The target is a helix-turn-helix protein from Eubacteriales, or possibly one domain of it.

Target sequence: MLDYIVIGSRIRKFRQERGITQEDLAFQVNTSTAYISNIERGIKKPSLQKLAEIADVLHVTVNDFIYISPSTANPNFDRDLQYMISMCTPEKQRKITKNIAEIIKMFLSE

Starting nanobody, numbered sequentially along the chain: QVQLQESGGGLVQAGESLRLSCAASGGTESIKKMGWFRQAPGKEREFVASITVSNGKTYAMDFVKGRFTISRDNSKNTLYLQMNSLKPEDTAVYYCAASTYYYDAWIPYFKVYWGQGTQVTVSS

Structure prediction before any mutation:
């Protein structure tokens, strides 16, 4: 069962961490500032489509809003890394992923 | 720094049309999205319409859908809002907005730039 108060508070937290106003976020996802405010307060239940749009703008995933998991070392690491890699050409992306794999192998063998 | 300058506002009667313009300058290659907001007296500024630079897709809020058309001149970095069938409720200061997106280090962010606004007054 989804907890929209939790979802809204996470959206607010990610938005504030990025220095983004509710008005700016509303602009990015083509909606009213009031709707963003109501989502963050848990009053409005956004569609999956809208959650995905908000997640894209904030560079997180929908799971970062809705998932209640035990724990991970850094839940955003995967997302942040993928985002940075996506800004590279496909050739550089392949080179980066190969180098990352070699680095991981080094630490696993230690 | 992106700079935005609106023009085309004025006084018109209900049912008439106006076309607003917004000229963008400074760092315009980084603009990903442009749009219009409006602020009526005593009210909060509200989103009206937007256009995505990369693909030209537009969006307009339901309260103006079918009456207002947003467009952009790719060659001149100029945003337009064609406002038809104007109503007294459309009376507001109209602001141009442009969004840039920065991928700086690990945490991405964006910045929104605002014009000075142009007054639209629709009399009954």
């Amino acid at each position: 069962m989804l907890d929209y108060i939790v979802i809204g508070s996470r959206i607010r937290k990610f938005r504030q961490e990025r220095g983004i106003t509710q008005e700016d976020l509303a602009f990015q996802v083509n909606t009213s500032t009031a709707y963003i405010s109501n989502i963050e307060r848990g009053i409005k239940k956004p569609s999956l489509q809208k959650l995905a749009e908000i997640a894209d703008v904030l560079h997180v995933t929908v799971n970062d809003f809705i998932y209640i998991s035990p724990s991970t070392a850094n839940p955003n690491f995967d997302r942040d890394l993928q985002y940075m890699i996506s800004m590279c050409t496909p050739e550089k992306q392949r080179k980066i992923t190969k180098n990352i794999a070699e680095i991981i192998k080094m630490f696993l063998s230690e | 720094q992106v700079q935005l300058q609106e023009s085309g506002g004025g006084l018109v009667q209900a049912g008439e049309s106006l076309r607003l313009s917004c000229a963008a300058s400074g760092g315009t290659e980084s603009i990903k999205k442009m749009g219009w907001f409006r602020q009526a007296p005593g009210k909060e500024r509200e989103f009206v319409a937007s256009i995505t630079v990369s693909n030209g897709k537009t969006y307009a809020m339901d309260f103006v859908k079918g009456r207002f058309t947003i467009s952009r001149d790719n060659s001149k970095n100029t945003l337009y809002l064609q406002m038809n069938s104007l109503k007294p409720e459309d009376t507001a200061v109209y602001y141009c907005a442009a969004s840039t997106y920065y991928y700086d280090a690990w945490i991405p962010y964006f910045k929104v730039y605002w014009g000075q606004g142009t007054q639209v007054t629709v009399s009954s």

Every structure and binding outcome described here comes from computation, not from experiment.

## Mutant 1: I107→R

In the starting nanobody, I107 sits in CDR3 and only grazes the target's R18. With arginine in its place, predicted binding is essentially unchanged, so the starting design stays as the parent sequence. The new side chain brings a positive charge close to that of R18. This would normally be unfavorable, but a long, flexible residue at the edge of an interface may have room to ease the repulsion.

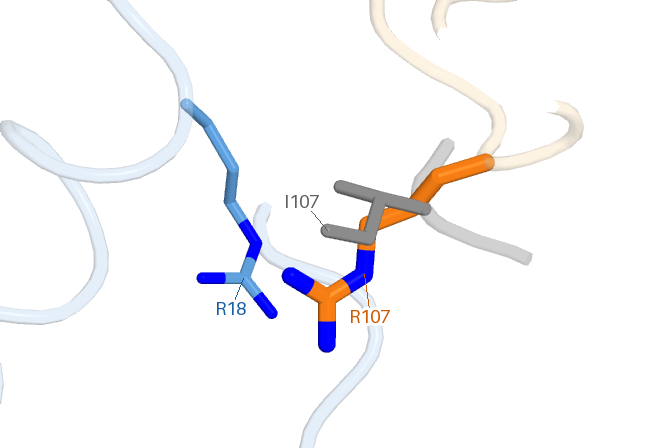
I107→R beside the target's R18, with the old side chain in gray, the new one in orange and the target in blue. The close-ups each come from a single predicted structure, whose polar contacts are dashed; the text follows the consensus of the predictions, so the two can differ.

## Mutant 2: S50→T + Y59→E

Both CDR2 residues meet the target's loop residue N30: S50 forms a hydrogen bond to it, and Y59 packs against it. The mutant ranks worse than the parent sequence and is dropped.

Locally, little seems amiss. T50 keeps the hydrogen bond and adds packing on the target's F27, while E59 both touches and hydrogen bonds to N30. The framework contacts shift, however. The binder's E44 and W114 gain interactions, but R45 loses its salt bridge to the target's E23, F37 leaves E23, and F47 leaves F27. Those losses may outweigh the gains.

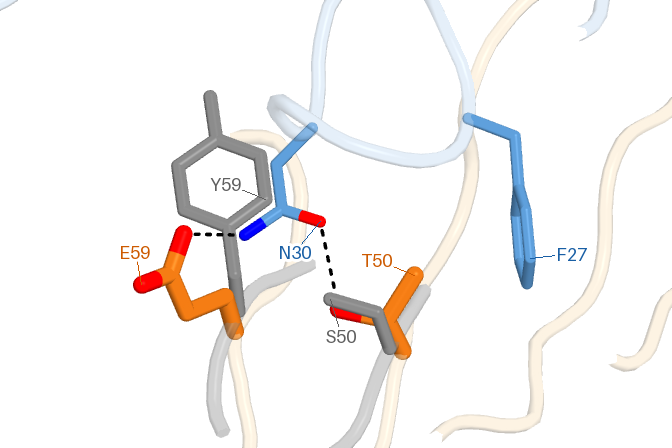
S50→T + Y59→E with the target's F27 and N30.

## Mutant 3: Y59→R + S99→Y

Y59 rests on the target's N30, while S99 in CDR3 packs against the target's F27 and hydrogen bonds to Q28. Predicted affinity falls sharply, and the parent sequence is kept. The mutant has no reliably modelled binding position. Tyrosine may be too bulky for the space that serine fills beside the target helix, though the change at 59 could also be responsible.

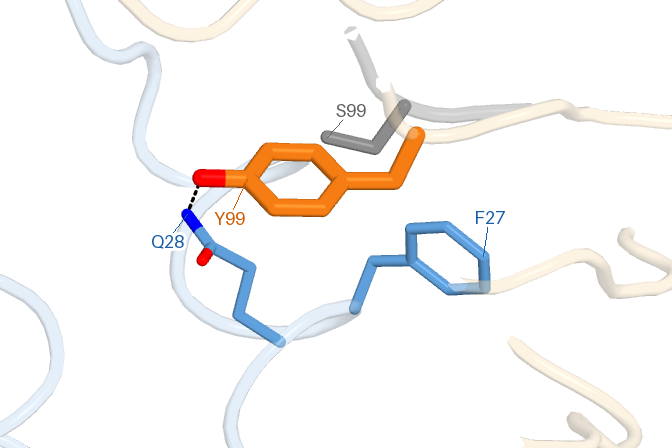
S99→Y near the target's F27 and Q28.

## Mutant 4: K33→F

K33 in CDR1 hydrogen bonds to the backbone of the target's F27 and Q28, as well as to N30, and it also lies against F27. This single substitution scores far below the parent sequence and is discarded. The model cannot place the mutant on the target with confidence. Phenylalanine offers a hydrophobic surface but cannot donate hydrogen bonds, so the likely cost is the polar network around lysine's amino group.

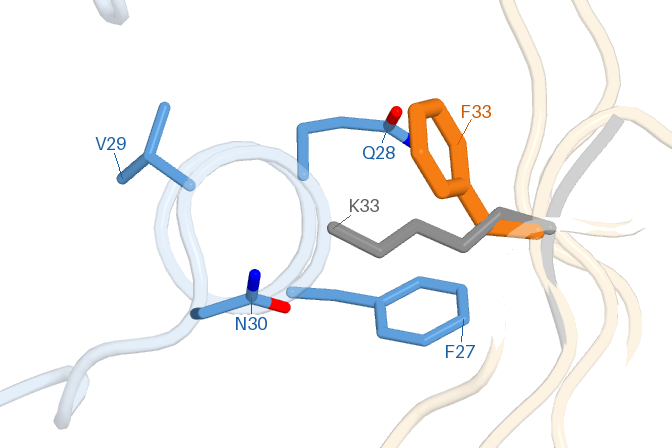
K33→F, overlaid on the parent's pose, with the target's F27, Q28, V29 and N30.

## Mutant 5: Y109→D + V112→I

In CDR3, Y109 makes only glancing contact with the target's R18, and V112 packs on the helix residues D24 and F27. Predicted binding is reduced, so neither substitution is carried forward.

I112 touches the same residues as valine did. D109 finds no stable partner, even though its negative charge might seem a natural match for R18. The contacts do not reveal which change is to blame.

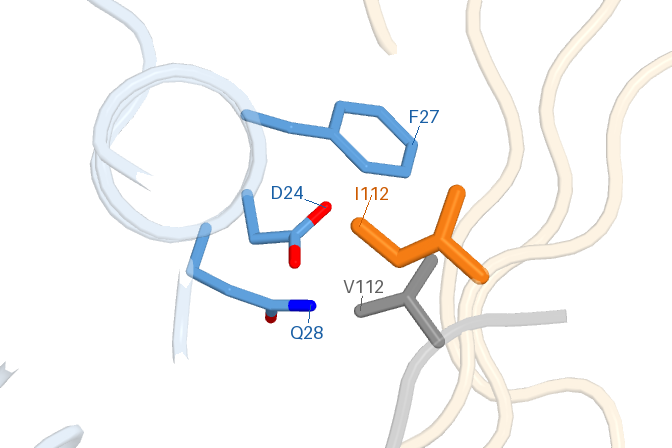
V112→I against the target's D24, F27 and Q28.

## Mutant 6: Y59→V + F110→W

Y59 covers the target's N30, and F110 in CDR3 nestles among the target's I20, D24, Q28 and V57. The pair ranks far worse, leaving the parent sequence in place.

V59 still reaches N30, and W110 keeps phenylalanine's neighbors while adding a hydrogen bond to the backbone of V57. Elsewhere, the binder's W114 gains a hydrogen bond to D24, but F37 comes off the target's E23 and F47 comes off F27. The larger ring or the smaller residue at 59 may shift how the nanobody sits. Extra hydrogen bonds do not guarantee a better prediction.

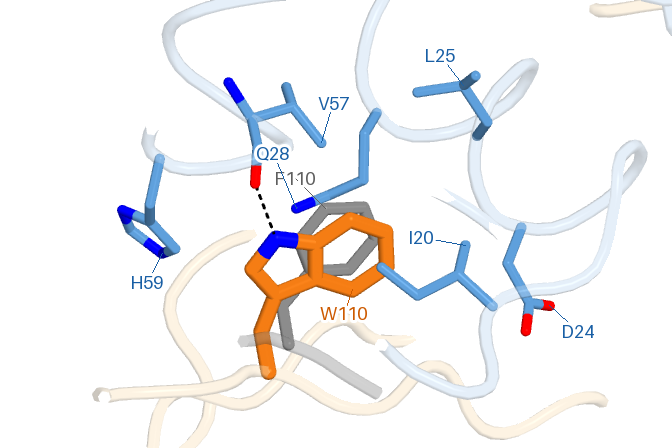
F110→W, with the old binder overlaid on the new pose, among the target's I20, D24, L25, Q28, V57 and H59.

## Mutant 7: Y59→Q + Y101→F

Here the tyrosine on the target's N30 changes together with Y101, a CDR3 residue that just brushes the target's Y83. The result is a steep fall in predicted affinity, and the mutant is set aside. No dependable bound structure emerges. Removing a hydroxyl from a peripheral residue looks like the milder change, so suspicion falls on position 59, although the two are not tested separately.

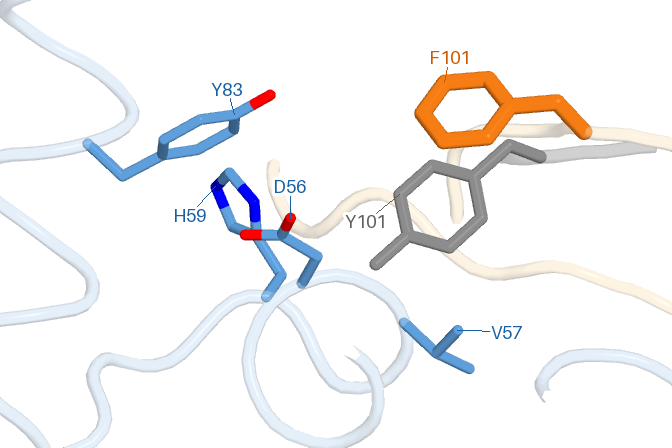
Y101→F with the target's D56, V57, H59 and Y83.

## Mutant 8: Y109→N

Y109, which hardly reaches the target's R18, is now replaced on its own. Predicted binding is improved, and this mutant becomes the parent sequence.

N109 packs against R18 and hydrogen bonds to its backbone, turning a marginal contact into a specific one. The short amide seems to have the right reach for this part of the target helix. Aspartate is similar in size but cannot donate a hydrogen bond from its side chain, which may explain why it found no partner here in mutant 5.

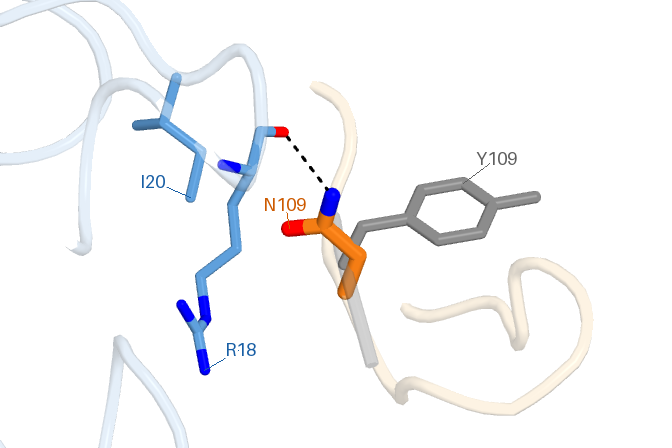
Y109→N beside the target's R18 and I20.

## Mutant 9: I107→R

With N109 in place, the binder's I107 has no consistent contact with the target. Arginine here ranks about level with the parent sequence and is not adopted. R107 now packs against the target's R18, but it also sets two positive charges side by side. The packing and the repulsion may cancel, or both may simply be weak.

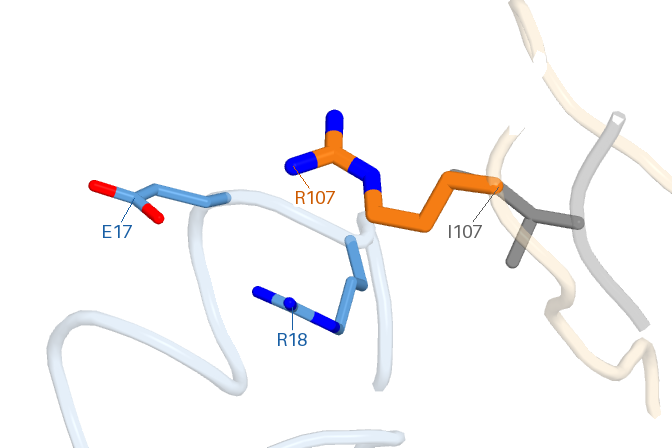
I107→R near the target's E17 and R18.

## Mutant 10: S99→Y + P108→K

S99 contacts the target's F27 and hydrogen bonds to Q28, while P108, further along CDR3, lies against the target's loop residue H59. This mutant scores far below the parent sequence, which is retained.

The model settles on no trustworthy arrangement for the complex. That echoes mutant 3 and fits the idea that tyrosine crowds position 99. Losing proline could also loosen the CDR3 loop, so the cause remains open.

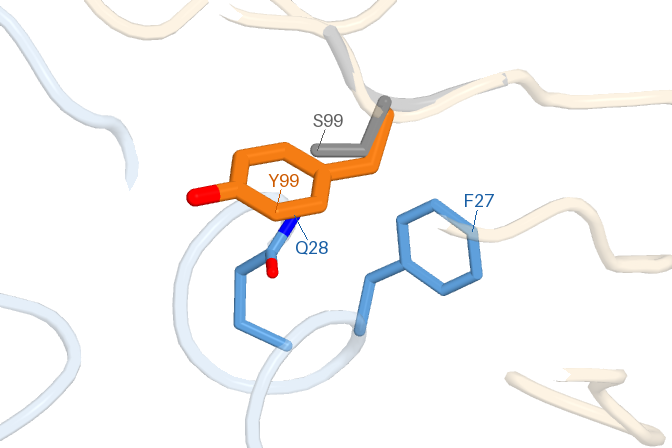
S99→Y, overlaid on the parent's pose, with the target's F27 and Q28.

## Mutant 11: Y59→T + F110→R

The binder's Y59 lies on the target's N30, and F110 fills the patch formed by I20, D24, Q28 and V57. Predicted binding is greatly reduced, and both substitutions are dropped. The docking is too uncertain to assign new contacts. Arginine could in principle pair with D24, but its charge is a poor match for nonpolar I20 and V57. The loss of tyrosine at 59 may contribute too.

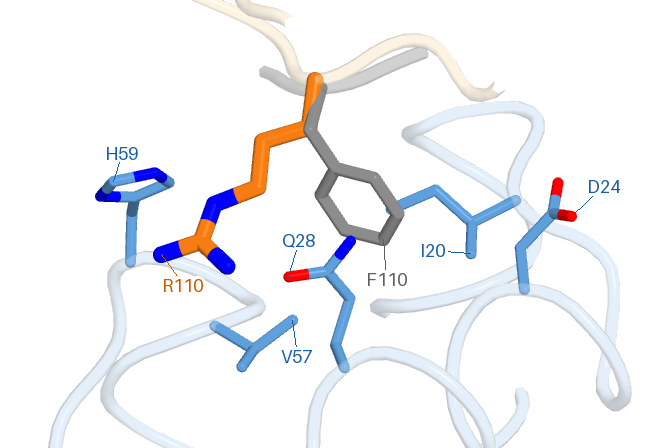
F110→R, overlaid on the parent's pose, with the target's I20, D24, Q28, V57 and H59.

## Mutant 12: V112→T

The binder's V112 packs on the target's D24 and F27. Swapping in threonine leaves predicted affinity about where it was, so the parent sequence stands.

Threonine has nearly the shape of valine, with a hydroxyl replacing one methyl. T112 stays against F27 and now hydrogen bonds to D24, while the binder's Y101 picks up contact with the target's H59. The new bond may only repay the cost of taking water away from the hydroxyl.

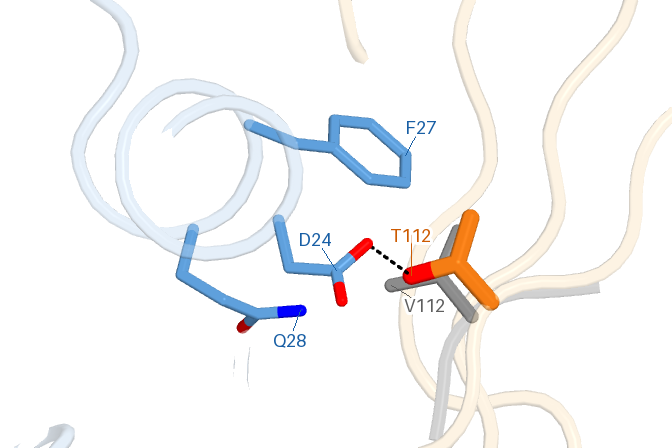
V112→T with the target's D24, F27 and Q28.

## Mutant 13: Y59→T + N109→Q

Y59 packs on the target's N30, and N109 both touches R18 and hydrogen bonds to its backbone. The mutant ranks much worse than the parent sequence and goes no further.

Q109 scarcely contacts R18, suggesting that an extra methylene puts the amide out of position. T59 still meets N30, but the binder's F37, F47 and M61 lose their packing on the target's E23, F27 and T31, respectively. New contacts from R45 to E23 and from W114 to D24 apparently do not compensate. F37 and F47 slipped in the same way in mutants 2 and 6, hinting that Y59 helps seat the framework.

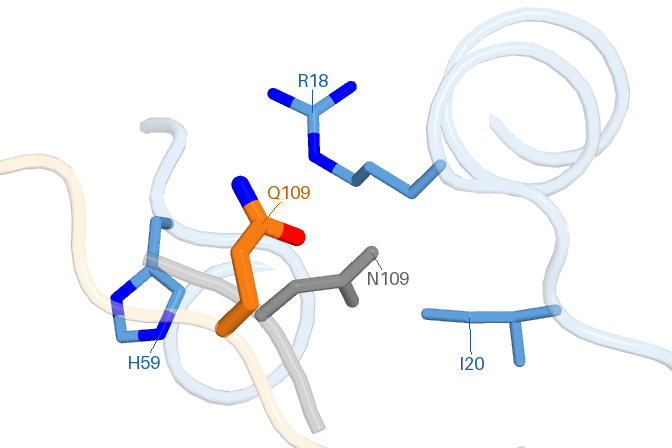
N109→Q near the target's R18, I20 and H59.

## Mutant 14: Y101→E + V112→T

In the parent sequence, Y101 lightly touches the target's Q28, and V112 packs on D24 and F27. Predicted affinity rises, and both substitutions enter the new parent sequence.

T112 again hydrogen bonds to D24 while resting on F27. E101 has no lasting contact with the target. Since V112→T alone made little difference on the same parent, the gain appears to need Y101→E, either by itself or in combination. The contacts do not explain why.

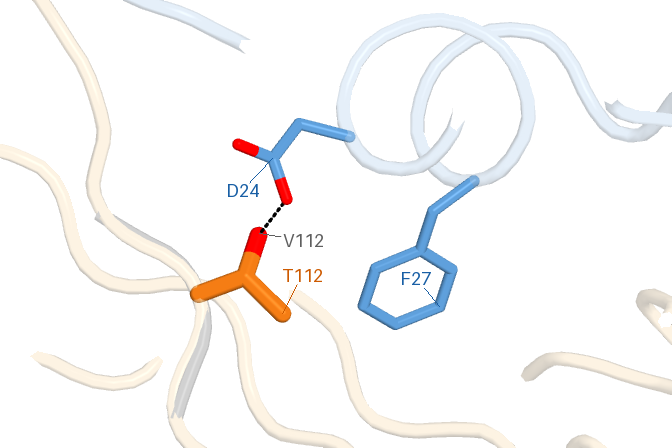
V112→T, with the old binder overlaid on the new pose, beside the target's D24 and F27.

## Mutant 15: I107→R

In this background, the binder's I107 skims the target's R18. The arginine mutant scores about the same as the parent sequence, which carries on unaltered. R107 once more lies near the like charge of R18. A similar result in three backgrounds suggests that this side chain contributes little to predicted binding.

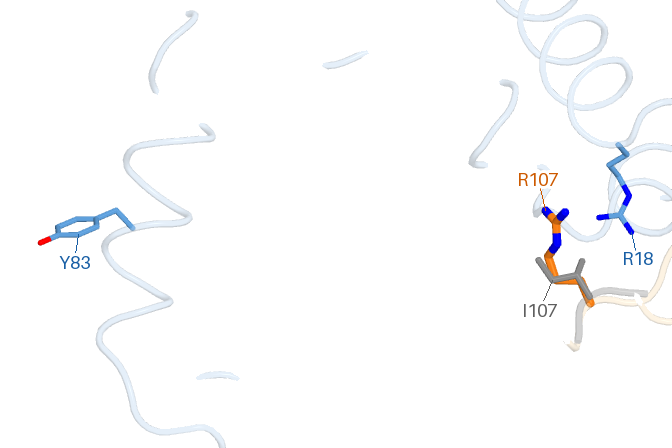
I107→R with the target's R18 and Y83.

## Mutant 16: Y103→D

Y103 in CDR3 packed against the target's M87 in the starting design, but it has no persistent target contact in the parent sequence. With aspartate there, predicted binding is severely reduced, and the substitution is rejected. The complex can no longer be modelled with confidence, and no lost contact accounts for this. The ring may support the shape of CDR3, or a negative charge may be unwelcome at this spot.

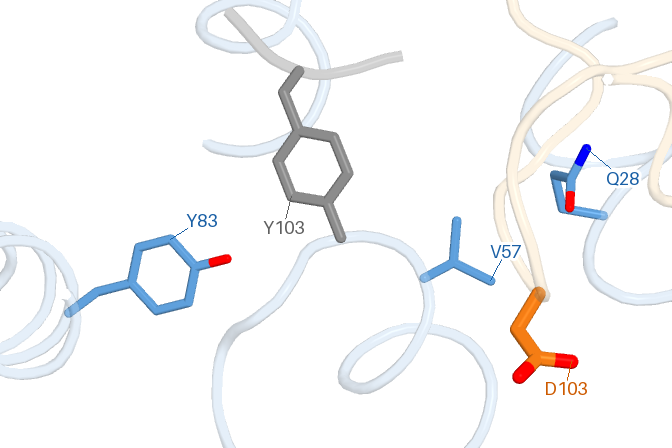
Y103→D, overlaid on the parent's pose, with the target's Q28, V57 and Y83.

## What this target wants

The best design is mutant 14, which carries Y101→E + Y109→N + V112→T. It ranks far better than the starting nanobody, and its interface is predicted with confidence.

Final sequence: QVQLQESGGGLVQAGESLRLSCAASGGTESIKKMGWFRQAPGKEREFVASITVSNGKTYAMDFVKGRFTISRDNSKNTLYLQMNSLKPEDTAVYYCAASTEYYDAWIPNFKTYWGQGTQVTVSS

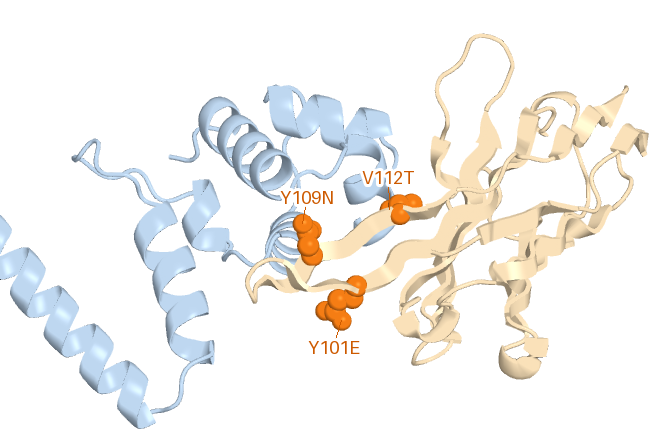
The final complex, with the target in pale blue, the binder in pale orange and the substituted side chains as orange spheres.

The predictions favor a binder that surrounds the target's F27, here using K33, F37, F47, A97, S99 and T112. Lysine at 33 also supplies hydrogen bonds to the target's backbone and N30, which phenylalanine cannot replace. On the framework, R45 forms a salt bridge with the target's E23, flanked by F37 and W114. The target's N30 and T31 loop is held by S50, F47, Y59 and M61. Every mutant lacking Y59 ranks worse, although each has a second substitution.

In CDR3, the modelled interface favors a small polar residue at 99, proline at 108 against the target's H59, and phenylalanine at 110 against I20 and V57, with the same caveat about paired changes. The clearest single gain is asparagine at 109, a short amide that reaches the backbone of R18. Position 112 accepts valine or threonine, and glutamate at 101 helps in the presence of T112.

The predictions argue against added bulk at 99 or 110, charge at 110, aspartate at 103, and new hydrogen bonds that come at the expense of framework packing. Arginine at 107 is tolerated but brings no predicted benefit.